# Exploring a minibinder's interface with C757.05c

The target is peptidase M20 domain-containing protein C757.05c from Schizosaccharomyces pombe.

Target sequence: GPLNFGYLSWGQHSILEQDSVQLISHQSLLPAGDNLISLHKSLVEIESLGGNEVNVSDFLKSYLESKGLTVELQRVSSNPTVRDNVYAYLGSQRNTKVVLTSHIDTVNPFLPYYIEGDKIHGRGSCDAKSSVAAQIFAMLELMSEGKVQEGDLSLLFVVGEEIDGIGMKTVANKLNADWEVAIFGEPTENKLGVGHKGNFRFDVYAHGKACHSGYPQEGFSAIEFLLRQCVKLMDTDLPKSKLLGPSTINIGTIEGGAAANILAAEAKAEVFIRVAEDIETIRDIAEDLFDTEHSEIKVIQYSPPQYLDYDIPGMDTVVLAYATDIPYLSDRKMKIYLFGPGSIREAHGPNEYVTFSQLFEGLNGYKRMVMYNLR

Starting binder sequence: DEVEIEVTYNGETYTYYFETPRKSISSIKSLLRRIARRGAKEVTITVTSEDPEELERLAEEIKEALEKLGYKSVEITVEGNKVTITAKE

All structures and binding outcomes here are a computer model's predictions, not measurements.

## The loop after strand 2

The first mutant carries Glu19Asn. The binder's Glu19 hydrogen-bonds through its backbone to target Asp237, and lies against target Lys240 in a salt bridge. The mutant ranks about level, so the starting design remains the incumbent, the best so far and the basis for the next mutant. Asn19 keeps the backbone bond and hydrogen-bonds to Lys240, suggesting that this charge is dispensable.

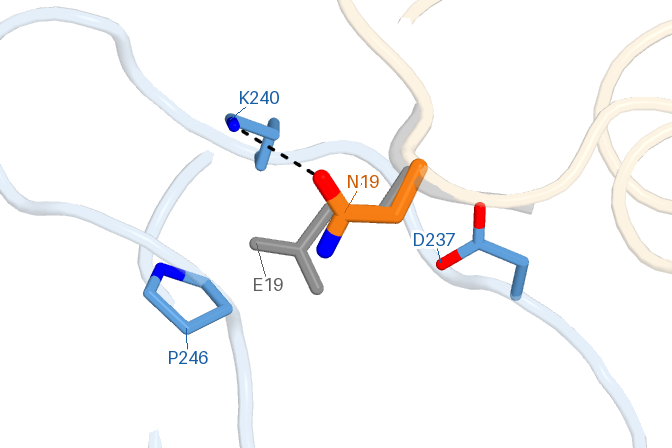
Glu19Asn beside target Asp237, Lys240 and Pro246, with the old side chain gray, the new one orange and target residues blue. Each close-up shows one of several predicted models, with close polar atoms joined by dashes; only those that persist from model to model count as bonds in the text.

## Helix 1 and the supporting strands

Next comes Ser27Phe/Thr86Val. Ser27, on binder helix 1, hydrogen-bonds to the backbone of target Asp237, while Thr86 on strand 5 has no lasting contact. This mutant ranks far higher and becomes the incumbent. Phe27 nestles against target Pro239, Asp278, Thr281 and Ile285, and binder Tyr16 gains packing with Pro239 and a hydrogen bond to Asp278. The ring probably fills space between the target's loop and helix that serine left empty. Val86 makes no steady contact, though the two swaps are not tested separately.

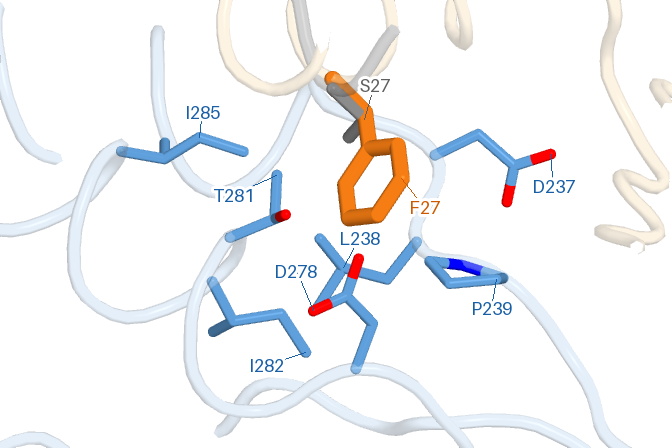
Ser27Phe among target Asp237, Leu238, Pro239, Asp278, Thr281, Ile282 and Ile285.

Thr15Trp/Ser30Ile alters a strand 2 residue with no stable partner and a helix 1 serine that grazes target Thr281, Asp284, Ile285 and Asp288. It is predicted to bind worse and is dropped. Ile30 packs against the first three of those residues, Trp15 brushes target Glu277, and binder Glu19 loses its packing with target Lys240. Either swap could be responsible.

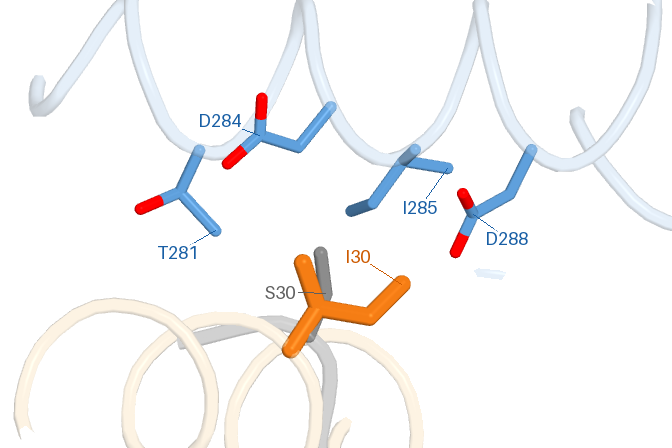
Ser30Ile facing target Thr281, Asp284, Ile285 and Asp288.

Thr84Ile changes a strand 5 residue that does not engage the target. The ranking hardly moves, and the incumbent stays. Ile84 also lies outside the interface, and a new salt bridge from binder Lys23 to target Asp235 brings no evident benefit.

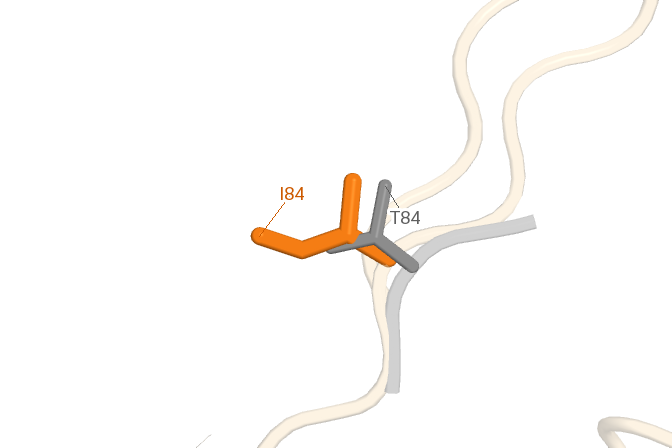
Thr84Ile, with no target residue near enough to draw.

In Phe27Trp/Arg37His, both swaps fall on helix 1, replacing the ring beside target Pro239 and Ile285 and an arginine paired with target Asp284. The mutant ranks far lower and is discarded. Trp27 reaches the same residues as phenylalanine, while His37 loses the salt bridge. The larger ring may fit poorly, the lost charge may matter, or both.

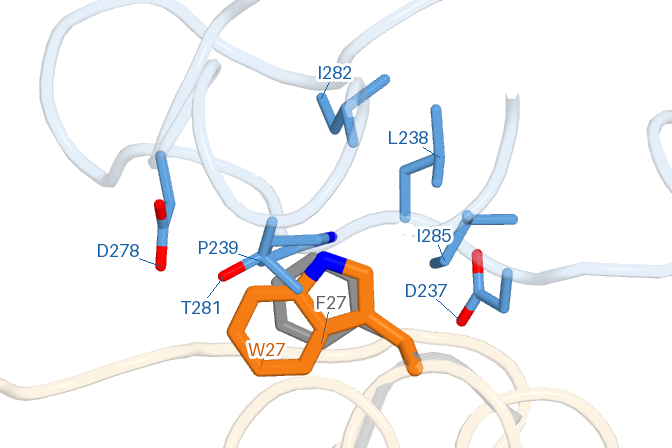
Phe27Trp among target Asp237, Leu238, Pro239, Asp278, Thr281, Ile282 and Ile285.

Val3Ile/Glu6Thr affects strand 1 positions without steady target contacts. Predicted binding is essentially unchanged, and neither swap is kept. The new residues stay off the interface, although binder Phe27 now also reaches target Ile282.

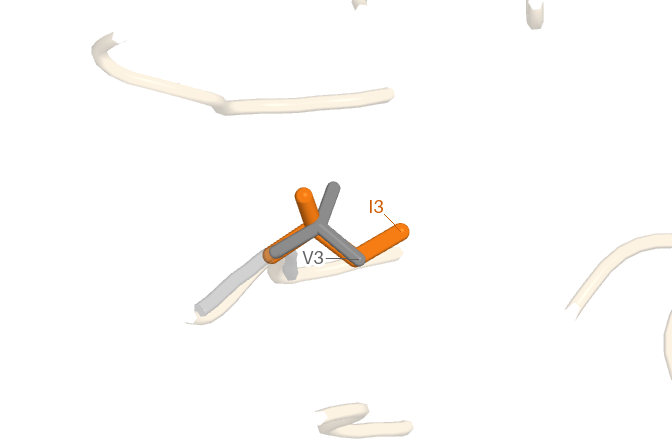
Val3Ile, with no target residue within drawing range.

Ser26Tyr/Lys29Leu/Thr84Ile combines two helix 1 swaps with the earlier strand 5 swap. Of the old residues, only Ser26 engages the target, through a hydrogen bond to Thr236. This mutant ranks higher, and all three swaps enter the incumbent. Tyr26 lies against target Thr236, Ile285 and Leu289 and hydrogen-bonds to Asp288. Tyrosine suits such a mixed surface, offering a ring for nonpolar neighbors and a hydroxyl for an acid. It is the likeliest contributor, since Thr84Ile alone was neutral and Leu29 finds no partner, but an indirect effect of Leu29 remains possible.

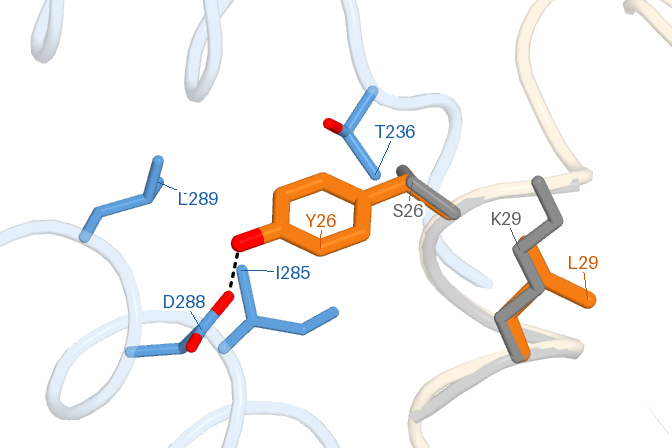
Ser26Tyr/Lys29Leu with target Thr236, Ile285, Asp288 and Leu289.

## Where the loop and helix 1 meet the target

Phe18Leu/Thr20Lys/Phe27Asn/Ser30Arg changes four contacting residues. Phe18 on strand 2 covers target Asp237, Leu238 and Pro239, and the loop's Thr20 bonds to Asp237 through its backbone. Phe27 sits between the target's loop and helix, and Ser30 rests on target Ile285. The mutant ranks far lower and is set aside. The model cannot place it reliably, so no new contacts can be trusted. Losing two aromatic rings plausibly undermines the interface, but no single swap can be blamed.

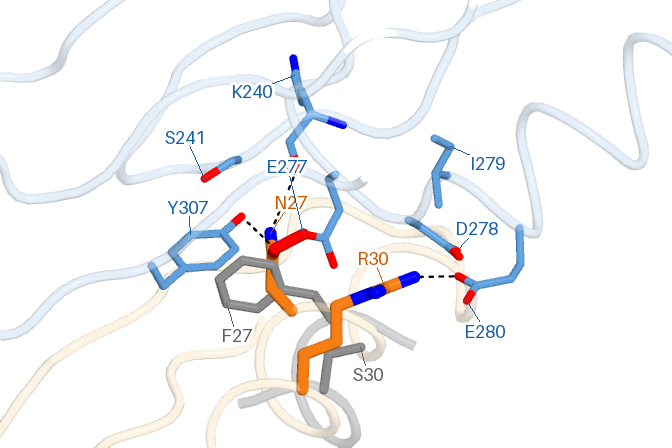
Phe27Asn/Ser30Arg, with the old binder overlaid on the new pose, near target Lys240, Ser241, Glu277, Asp278, Ile279, Glu280 and Tyr307.

Glu6Thr/Thr20Asn/Ser30Ile/Thr44Ile/Glu54Ala revisits Thr20, beside target Asp237, and Ser30, beside target Ile285. The other positions, on strand 1, strand 3 and helix 2, lack stable target contacts. Ranking slightly higher, this mutant takes over as incumbent. Asn20 preserves threonine's contacts, while Ile30 spreads across target Thr281, Asp284, Ile285 and Asp288. Binder Arg37 loses its salt bridge to Asp284, so that pairing appears nonessential. Broader packing by Ile30 may explain the small gain, but the same swap ranked lower alongside Thr15Trp, leaving its own value uncertain.

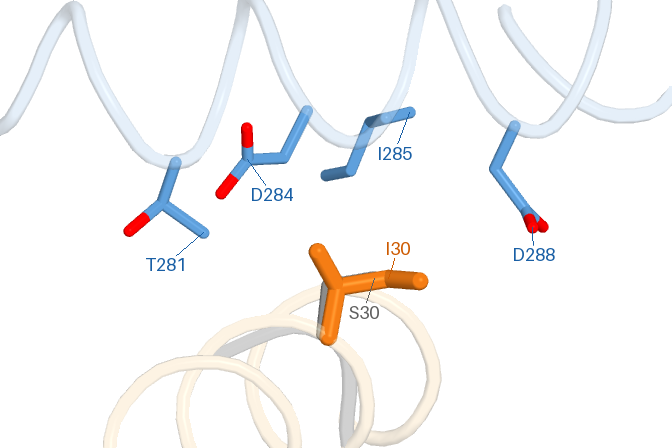
Ser30Ile against target Thr281, Asp284, Ile285 and Asp288.

## Strand 1 and the interface rim

Val3Ile/Ile5Leu/Val7Ile exchanges similar nonpolar side chains on strand 1, none in steady contact with the target. It roughly ties with the incumbent, which stands. The replacements gain no partners, and binder Phe18 and Ile30 lose packing with target Asp237 and Thr281, respectively, at no apparent cost.

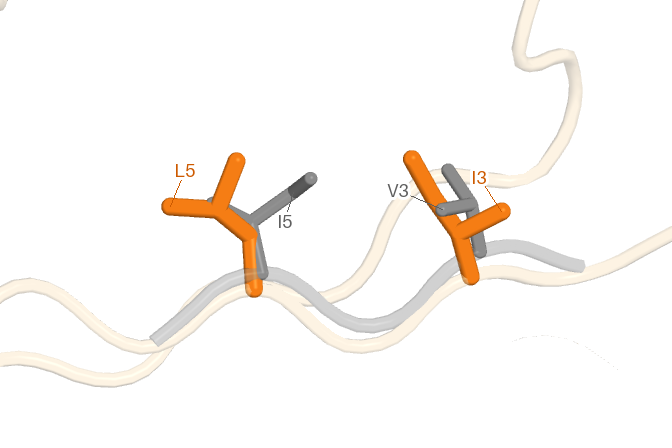
Val3Ile/Ile5Leu, with no target residue close enough to show.

Val7Ile/Asn20Thr/Leu31Met joins a noncontacting strand 1 position with Asn20, which bonds to target Asp237, and helix 1's Leu31, which skims target Asp278 and Thr281. Predicted binding holds steady, and nothing is carried forward. Met31 is as marginal a contact as leucine. Thr20 keeps the hydrogen bond, probably because a backbone bond depends little on which of these side chains is present.

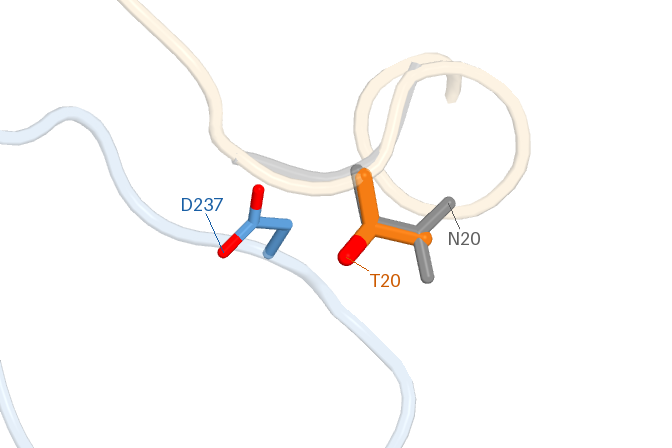
Asn20Thr next to target Asp237.

Asn20Thr/Leu31Phe varies the same loop contact and the same lightly touching helix position. It too ranks about the same, leaving the incumbent in place. Thr20 retains its contacts with target Asp237, and Phe31 only grazes target Asp278 and Thr281. An aromatic ring seems to add little where it scarcely reaches the target.

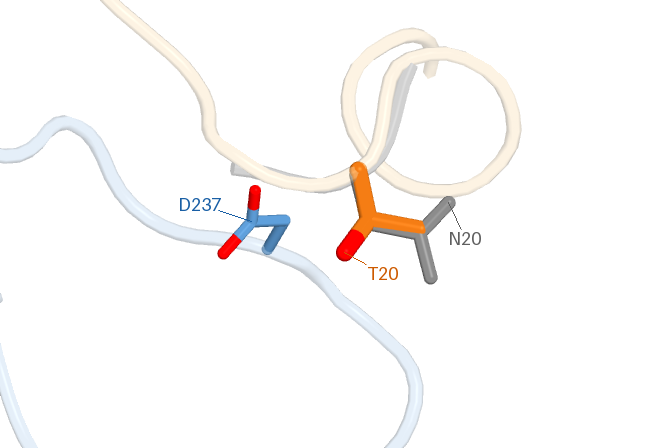
Asn20Thr alongside target Asp237.

## The helix 1 face and its surroundings

Phe27Ile alone replaces the ring resting on target Pro239, Asp278, Thr281 and Ile285. The mutant is predicted to bind far worse, so phenylalanine stays. Ile27 gains target Thr236 and Leu238 but no longer reaches Asp278, and binder Tyr26 and Asn20 lose packing with target Ile285 and Asp237, respectively. Being hydrophobic is apparently insufficient: a shorter, branched side chain probably cannot span this site as the flat ring does.

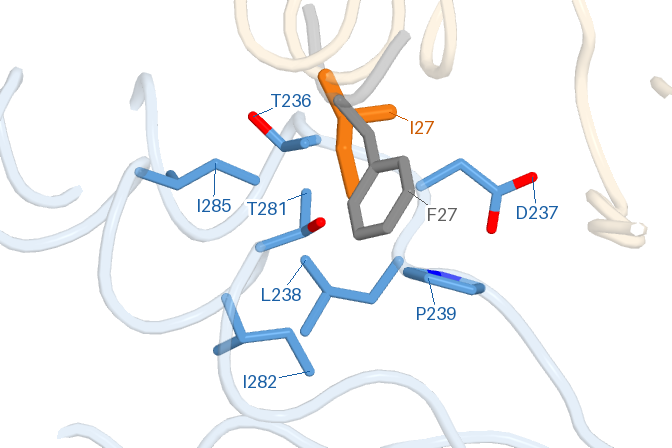
Phe27Ile among target Thr236, Asp237, Leu238, Pro239, Thr281, Ile282 and Ile285.

Ile5Phe/Thr15Arg/Arg22Gln alters residues on strand 1, strand 2 and helix 1 that have no lasting target partners. The ranking is much the same, and the incumbent is retained. None of the replacements engages the target either, which likely explains the tie.

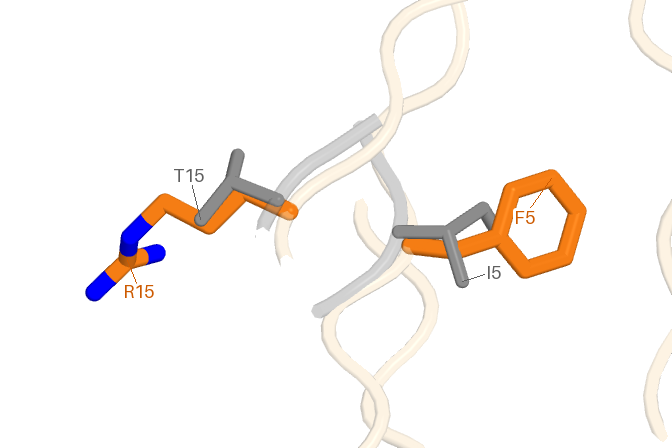
Ile5Phe/Thr15Arg, with no target residue near enough to appear.

## The whole interface

The best design ranks far higher than the start and has a confidently predicted interface. It carries Glu6Thr/Thr20Asn/Ser26Tyr/Ser27Phe/Lys29Leu/Ser30Ile/Thr44Ile/Glu54Ala/Thr84Ile/Thr86Val.

Final binder sequence: DEVEITVTYNGETYTYYFENPRKSIYFILILLRRIARRGAKEVIITVTSEDPEALERLAEEIKEALEKLGYKSVEITVEGNKVIIVAKE

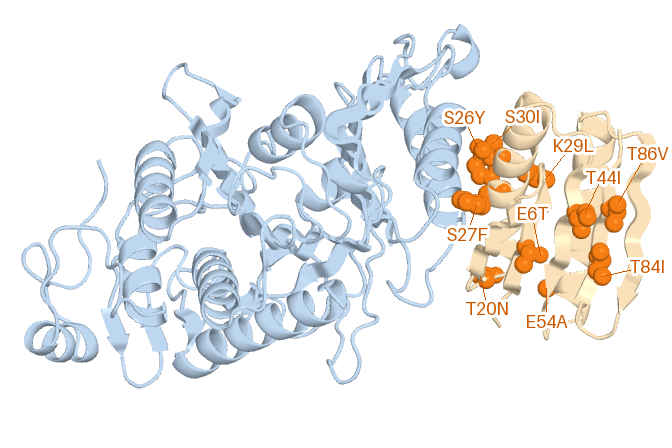
The final complex, with the target pale blue, the binder pale orange and side chains that differ from the start as orange spheres.

The predictions favor a binder with a largely nonpolar face on helix 1. The clearest preference is for phenylalanine at position 27, reaching from target Pro239 to Asp278, Thr281 and Ile285. Tyrosine at 26 appears to suit the patch around target Leu289 and Asp288, with weaker evidence for isoleucine at 30. Alongside them, binder Arg33, Arg34 and Arg38 pair with the acidic surface formed by target Asp278, Glu280, Asp284 and Asp288, though these arginines are never varied.

On strand 2, the favored design keeps the aromatic Tyr16, Tyr17 and Phe18 against the target loop around Pro239 and Lys240. Binder positions 19 and 20 hold target Asp237 through backbone bonds, and each tolerates asparagine. The predictions argue against isoleucine at 27 and, less directly, tryptophan or asparagine there, as well as against removing Phe18 and Phe27 together. Swaps confined to positions outside the interface offer little predicted gain.